# Swapping side chains on a minibinder for a DUF5817 protein

The binder covers a patch of strands and loops, rich in arginine and bordered by a helix, on a DUF5817 domain-containing protein from Nitrososphaerota.

Target: MGRLYRIVRCSSCGNLQITSARKRFRCVRCGAVQDVSSVKPLYATEDSRRARMVLAELKSRGRISGFRKPAGMKRG

Starting binder, 87 residues: SEDEEELIGQEMVYRLHKAIGSPEEAARAVREVHRKYGRSPEELGRRANDVMPENGLDELKRMIRRRLEEALRLNPDEAVRRFLRAL

Modelled complex:
């Protein structure tokens, strides 16, 4: 019986994280508690390793697309 | 429930992240979550260690370990010691 891992964006602070909770999750950055049903997951999988890889890719793209890339900041 | 355990782990990580600048505040965060939910420090350490690697927060975990080890050197604290054993 596998867990479903969802990548969610905190509606309060924009942090991306993985949760396998079915109903609610707490943002590890700002502490806000949110209903899982109130967010559209960016990705979902039963493979925790894949979820972590996709999360890392999304965080890297968010930094590139959301910030000017300073010298020395690795593409992510 | 599984949801409740994940929420507790997420709260533990959030509070430690917020307290990362101070060994004393990090130690207090462990004690406060232990008191708030009545979960053993070892269980809290396990929950935090589920959450942080899953979310690519391995560097944060290393920083947290360092801060709590520093806190123990300043003031012995059984809850913090037990938390670290499970982290």
């Amino acid at each position: 019986m596998g867990r479903l891992y969802r990548i969610v964006r905190c509606s309060s602070c924009g942090n991306l994280q993985i949760t396998s909770a079915r109903k609610r999750f707490r943002c590890v950055r700002c502490g806000a508690v949110q209903d899982v049903s109130s967010v559209k997951p960016l990705y979902a999988t039963e493979d925790s390793r894949r979820a972590r890889m996709v999360l890392a890719e999304l965080k890297s793209r968010g930094r590139i697309s959301g910030f000017r890339k300073p010298a020395g900041m690795k593409r992510g | 429930s599984e949801d409740e355990e994940e929420l507790i782990g997420q709260e533990m990580v959030y509070r430690l992240h917020k307290a990362i600048g101070s060994p004393e505040e990090a130690a207090r965060a462990v004690r406060e979550v232990h008191r708030k939910y009545g979960r053993s420090p070892e269980e809290l350490g396990r929950r935090a260690n589920d959450v942080m690697p899953e979310n690519g927060l391995d560097e944060l975990k290393r920083m947290i370990r360092r801060r709590l080890e520093e806190a123990l050197r300043l003031n012995p604290d059984e809850a913090v010691r037990r938390f670290l054993r499970a982290l």

Binder helix 1 runs along target T19 to G31, while helix 3 reaches target Y5, Q17, I18 and R52. All structures and binding effects here are model predictions, so experiments might disagree. Each step alters the template, meaning the best design so far.

## Step 1: R65K

Q: If we make R65K, do we lose affinity?

A: No, predicted affinity is kept. Neither positive side chain in helix 4 holds the target, though binder P53 loses a backbone hydrogen bond to target R52. The template stays.

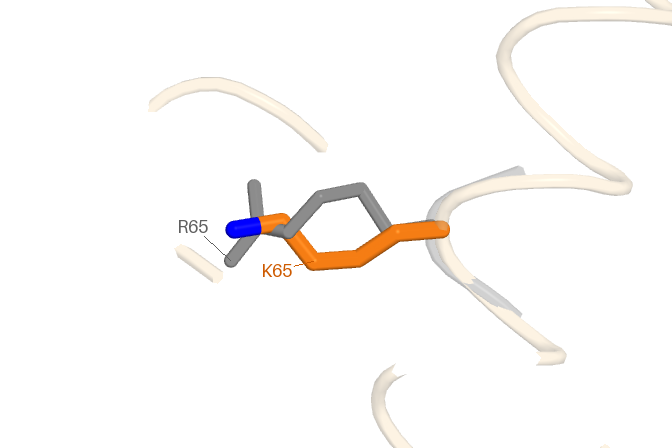
R65K, with the old side chain gray and the new orange; target residues, blue in other close-ups, are too distant to draw. Only one of the repeated predictions is pictured each time, with dashes for its possible hydrogen bonds; the discussion ignores those that don't recur across predictions.

## Step 2: E54Q

Q: Is E54Q an improvement or a regression over the template?

A: A predicted improvement, and it is carried forward. In helix 3, glutamate lies against target Y5 and I18, glutamine against I18 alone, and binder P53's bond to target R52 disappears. These losses do not explain the gain; shedding a charge beside hydrophobic residues might.

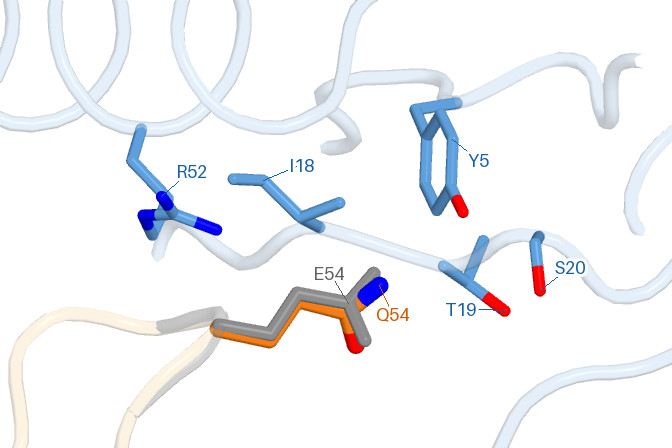
E54Q near target Y5, I18 and R52.

## Step 3: K18R and M63R

Q: Briefly, what is the expected effect of K18R with M63R?

A: They are expected to enhance binding, and both join the template. Neither position, in helices 1 and 4 respectively, engages the target before or after, so contacts offer no explanation.

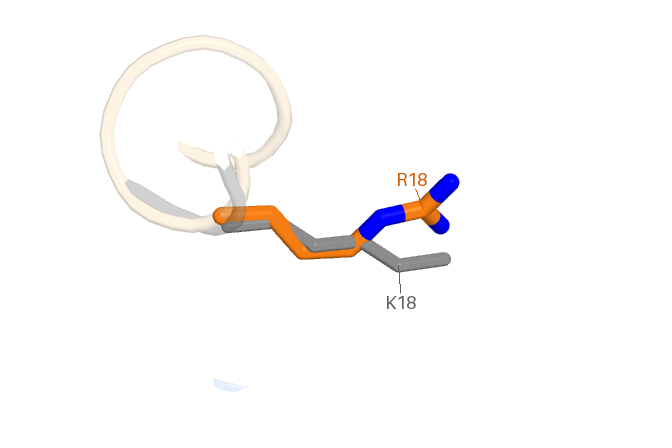
K18R, with no target residue nearby.

## Step 4: D3P and E11Q

Q: Are D3P and E11Q together a help, a hindrance, or neither?

A: A large predicted hindrance. In helix 1, D3 hydrogen-bonds to the backbone of target R22 and K23, whereas proline only grazes R22. Q11 replaces a salt bridge to target R26 with a hydrogen bond, and binder L7 leaves target R24. Proline's inability to reproduce aspartate's bonds is a plausible cause.

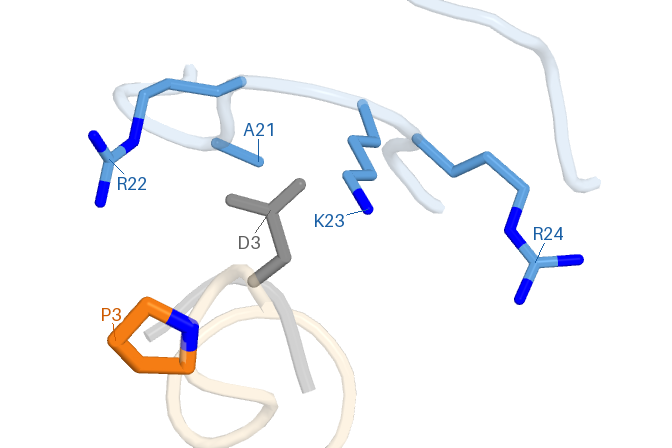
D3P beside target A21, R22 and K23.

## Step 5: E6S and Q54H

Q: Do E6S and Q54H cost us affinity?

A: Yes, predicted affinity falls sharply. E6, in helix 1, hydrogen-bonds to target T19, S20 and A21; the shorter serine bonds only to T19. Q54, which in this template touches target Y5 and bonds to I18's backbone, becomes a histidine against target R52 and M53. The binder shifts and loses its salt bridge to target R26. Either swap could be responsible.

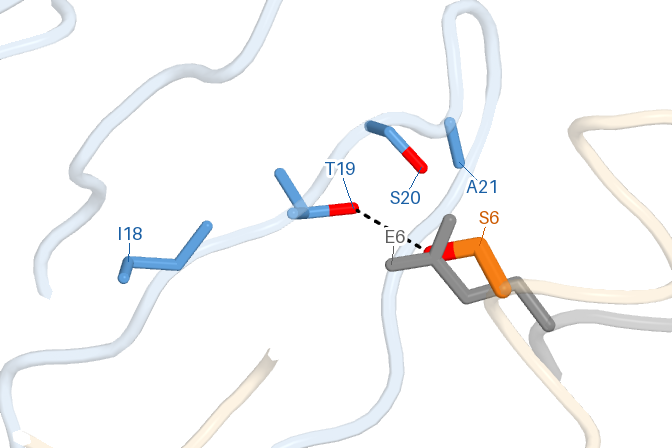
E6S beside target T19, S20 and A21.

## Step 6: L7I and E11M

Q: Is L7I with E11M an improvement or a regression?

A: A large predicted regression. In the template's first helix, L7 rests on target R24, F25 and R26, and E11 pairs with that last arginine. The variant cannot be placed reliably, so its contacts are unknown. Altered branching, lost charge or both may matter.

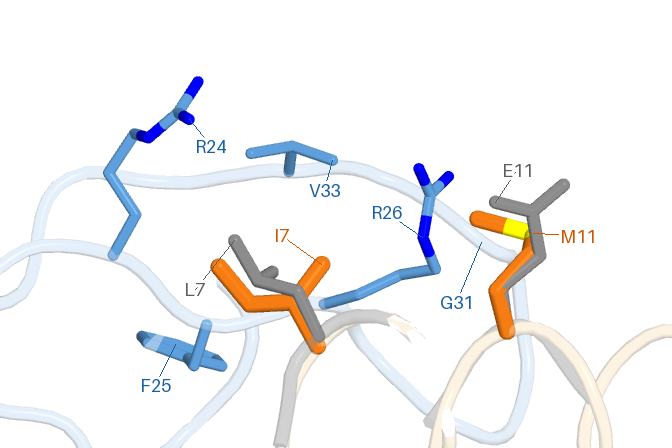
L7I and E11M laid onto the earlier pose, near target R24, F25 and R26.

## Step 7: H17W and Q54L

Q: What should we expect from H17W with Q54L?

A: Binding is expected to strengthen, and both enter the template. In helix 1, histidine only brushes target V28, while the broader tryptophan covers V28 and R29. L54 gives up a hydrogen bond but stays against target Y5 and I18, which plausibly suit its hydrocarbon side chain. Neither swap can claim the gain alone.

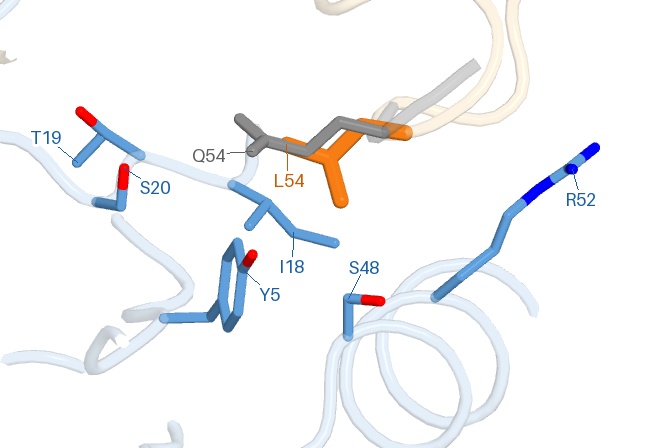
Q54L near target Y5, I18 and R52.

## Step 8: Q10V and E11N

Q: What is the verdict on Q10V with E11N: help, hindrance or neither?

A: A severe hindrance in the model. Helix 1 loses Q10's hydrogen bond to the backbone of target R26 and E11's salt bridge to its side chain. The binder docks differently, with V10 on target P41 through A44 and N11 skimming target Y43. The lost bonds may have helped fix its position.

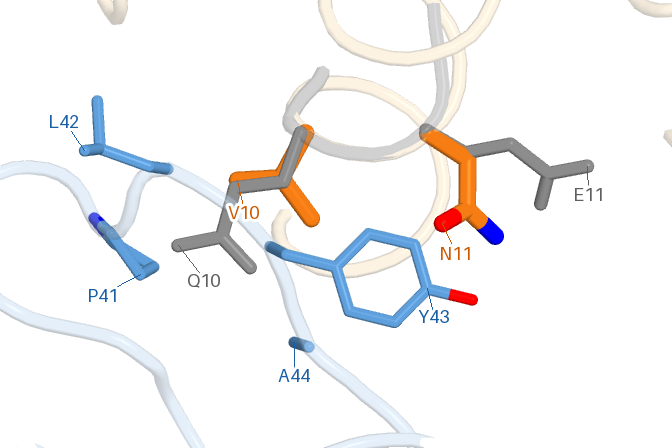
Q10V and E11N near target P41 through A44, with the old binder laid onto the new pose.

## Step 9: E2P and W17R

Q: If we make E2P and W17R, does affinity drop?

A: No, predicted affinity holds, and the template is unchanged. Proline removes E2's salt bridge from the tip of helix 1 to target R3, and R17 hardly reaches target V28 and R29. Both original interactions appear dispensable.

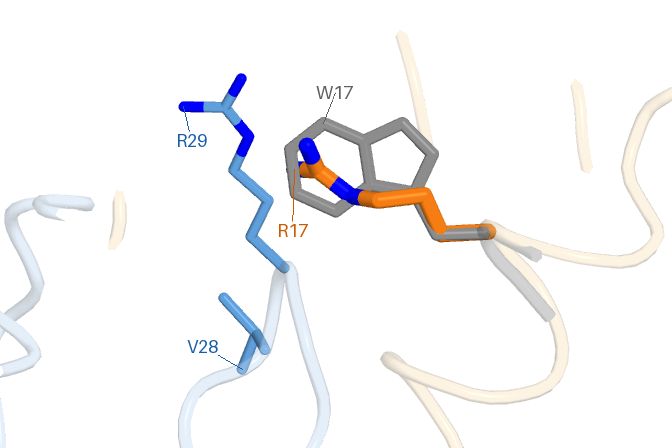
W17R beside target V28 and R29.

## Step 10: N55I and D58G

Q: Does N55I with D58G improve on the template or fall behind?

A: Neither; it is predicted to perform on par and is not kept. In helix 3, N55 touches target Q17 and bonds to I18's backbone; isoleucine instead meets target V28 and K59. Binder L54 gains a backbone bond to target I18, perhaps compensating. Position 58, in helix 4, stays unengaged.

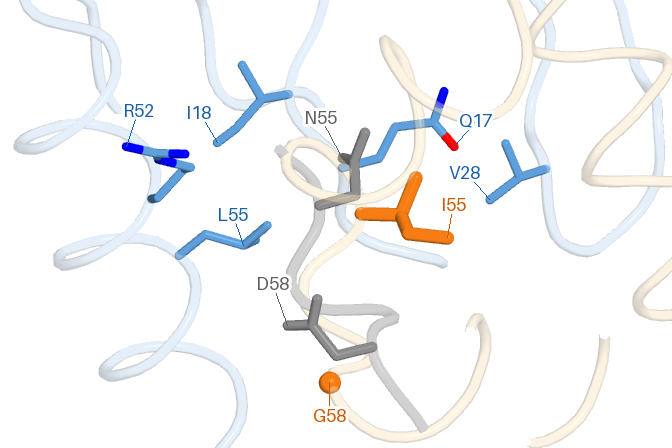
N55I and D58G with target Q17, I18 and V28.

## Step 11: W17R and P53E

Q: In short, how should W17R with P53E affect binding?

A: No appreciable effect is expected, so the template stands. Arginine again loosens contact with target V28 and R29, while position 53 in helix 3 only grazes target R52 either way.

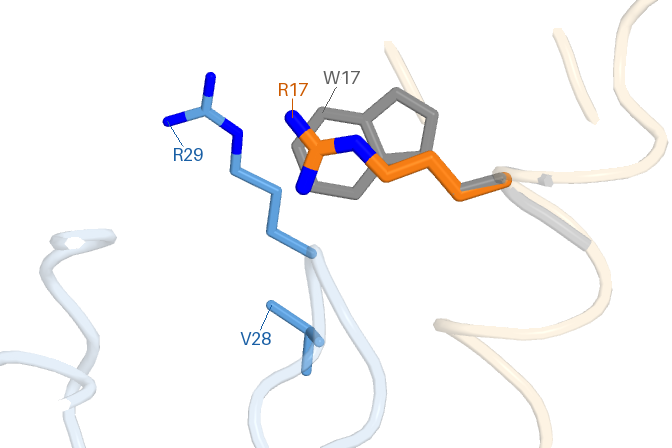
W17R with target V28 and R29.

## Step 12: E6R

Q: Does E6R help, hinder or do neither?

A: It is predicted to hinder greatly, and no dependable pose emerges. Glutamate accepts hydrogen bonds from the backbone of target S20 and A21. Arginine, a bulky, positive donor, probably cannot fill that role.

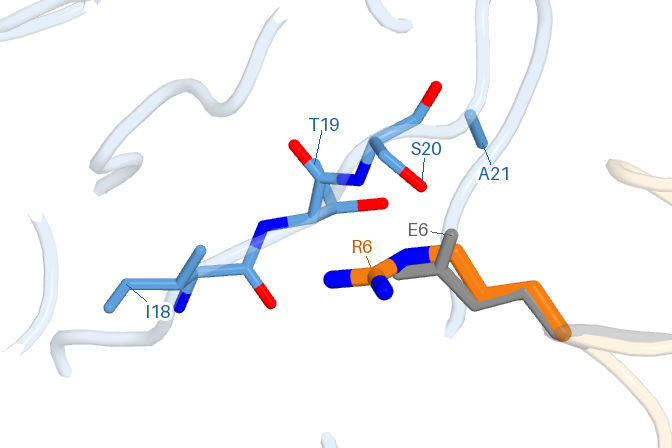
E6R laid onto the earlier pose, beside target T19, S20 and A21.

## Step 13: E6D and L7I

Q: Do we lose affinity with E6D and L7I?

A: Yes, computed affinity falls steeply. Aspartate keeps bonds to target S20 and A21 but misses T19; isoleucine keeps target R24 and F25 but misses R26. Charge and hydrophobicity are preserved, suggesting that reach or shape matters at one or both positions.

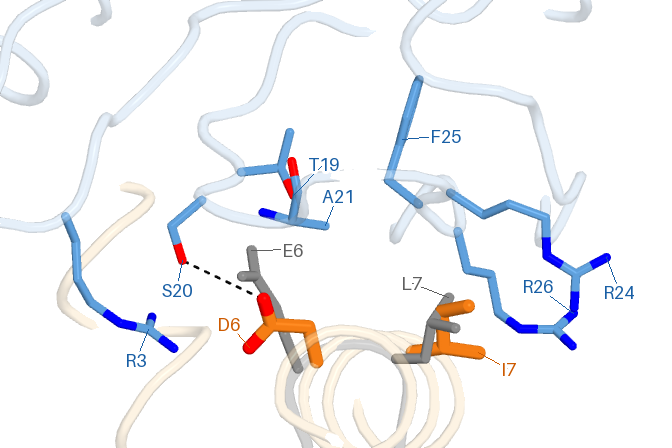
E6D and L7I with target T19 to A21 and R24 to R26.

## Step 14: Q10H and P53E

Q: Is Q10H with P53E an advance or a setback?

A: Neither; modelled binding is similar, and the template remains. Histidine preserves glutamine's bond to the backbone of target R26 and its contact with V28, which may explain the tolerance. Added contacts, from H10 to target F25 and from E53's backbone to target R52, bring no evident gain.

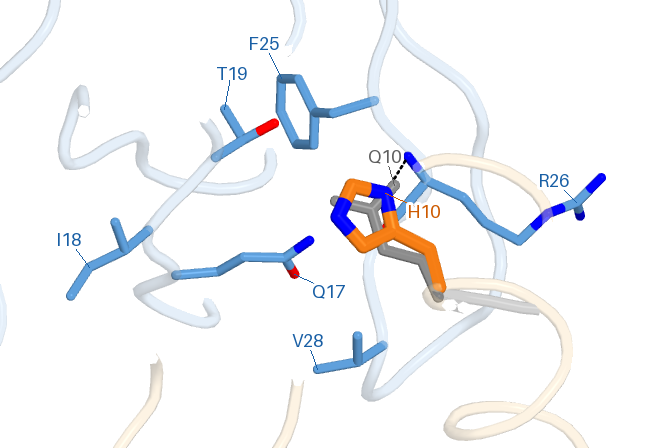
Q10H beside target F25, R26 and V28.

## Step 15: Y14R and W17Y

Q: What is the expected effect of Y14R with W17Y?

A: Binding is expected to diminish greatly. In helix 1, Y14 spreads over target V28 through G31. Arginine loses the contact with target R29, and Y17 scarcely reaches target V28. Since replacing W17 is tolerated in earlier steps, losing Y14's ring is the likelier cause, though it is not tested alone.

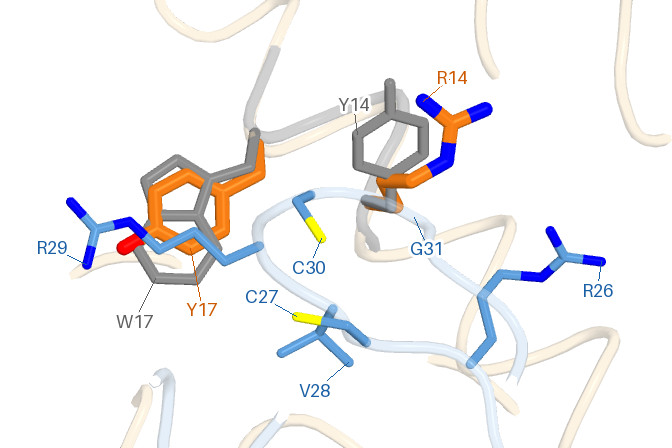
Y14R and W17Y near target V28 through G31.

## Step 16: E11Q

Q: Is E11Q alone a help, a hindrance, or neither?

A: Neither, by prediction, and E11 stays. Glutamine still lies against target R26, with a hydrogen bond replacing the salt bridge. The charge seems optional, which points to D3P as the main problem in step 4.

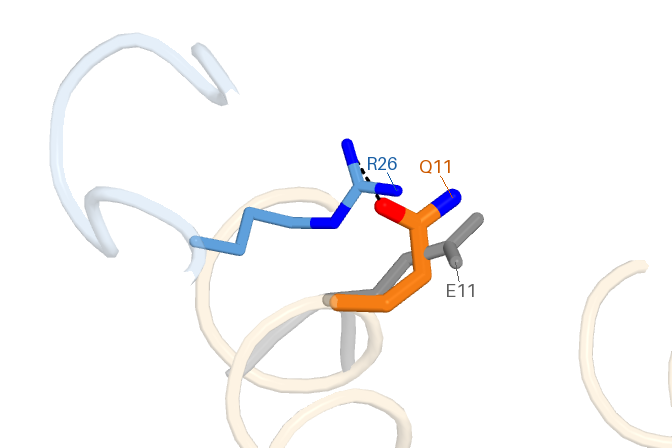
E11Q beside target R26.

## Step 17: W17R and D58P

Q: If we make W17R and D58P, do we lose affinity?

A: Yes, predicted affinity falls. R17 has the same faint contact with target V28 and R29 tolerated earlier, and position 58 has no lasting contact either way. Proline may disturb helix 4 by restricting the backbone, as glycine in step 10 would not.

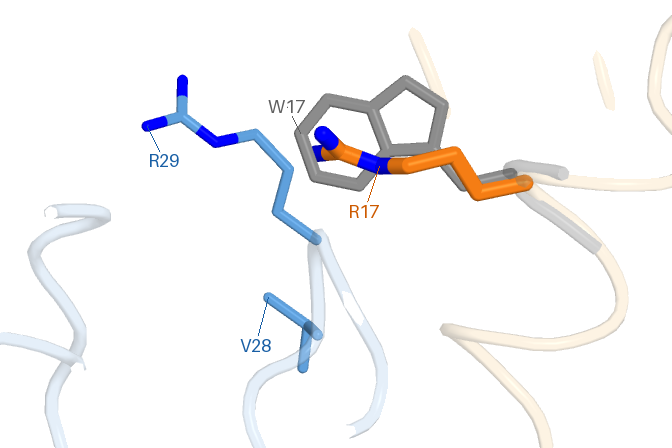
W17R next to target V28 and R29.

## Step 18: E42D and P76G

Q: Is E42D with P76G an improvement or a regression?

A: Neither; predicted binding is on par, and the pair is not adopted. Position 42 in helix 3 and position 76 in a loop form no stable target contact before or after.

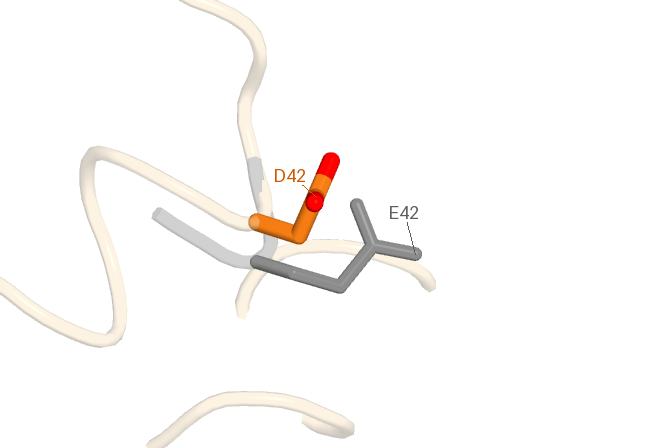
E42D, with no target residue close enough to draw.

## The resulting design

The best design is the template from step 7. It carries H17W, K18R, E54L and M63R, has a confidently modelled interface, and is predicted to bind far better than the start.

Final binder: SEDEEELIGQEMVYRLWRAIGSPEEAARAVREVHRKYGRSPEELGRRANDVMPLNGLDELKRRIRRRLEEALRLNPDEAVRRFLRAL

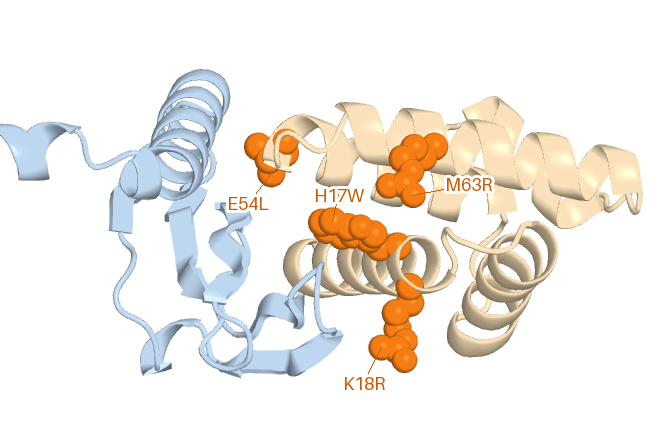
The final complex, with the target pale blue, the binder pale orange and side chains that differ from the start as orange spheres.

## What this target wants

The predictions favor an interface carried by binder helix 1: aspartate at 3 and glutamate at 6 bonding to target T19 through K23, leucine at 7 against target R24 through R26, and tyrosine at 14 over target V28 through G31. Target R26 is served by glutamine or histidine at binder position 10 and glutamate or glutamine at 11. They also favor an uncharged residue at binder position 54, leucine or glutamine, against target I18. Tryptophan fits at 17 but appears replaceable by arginine, and the paired arginines at 18 and 63 help for unclear reasons.

The predictions disfavor arginine at binder position 6. On evidence from paired swaps, they also argue against shortening that side chain, proline at 3 or 58, isoleucine at 7, valine at 10 and arginine at 14.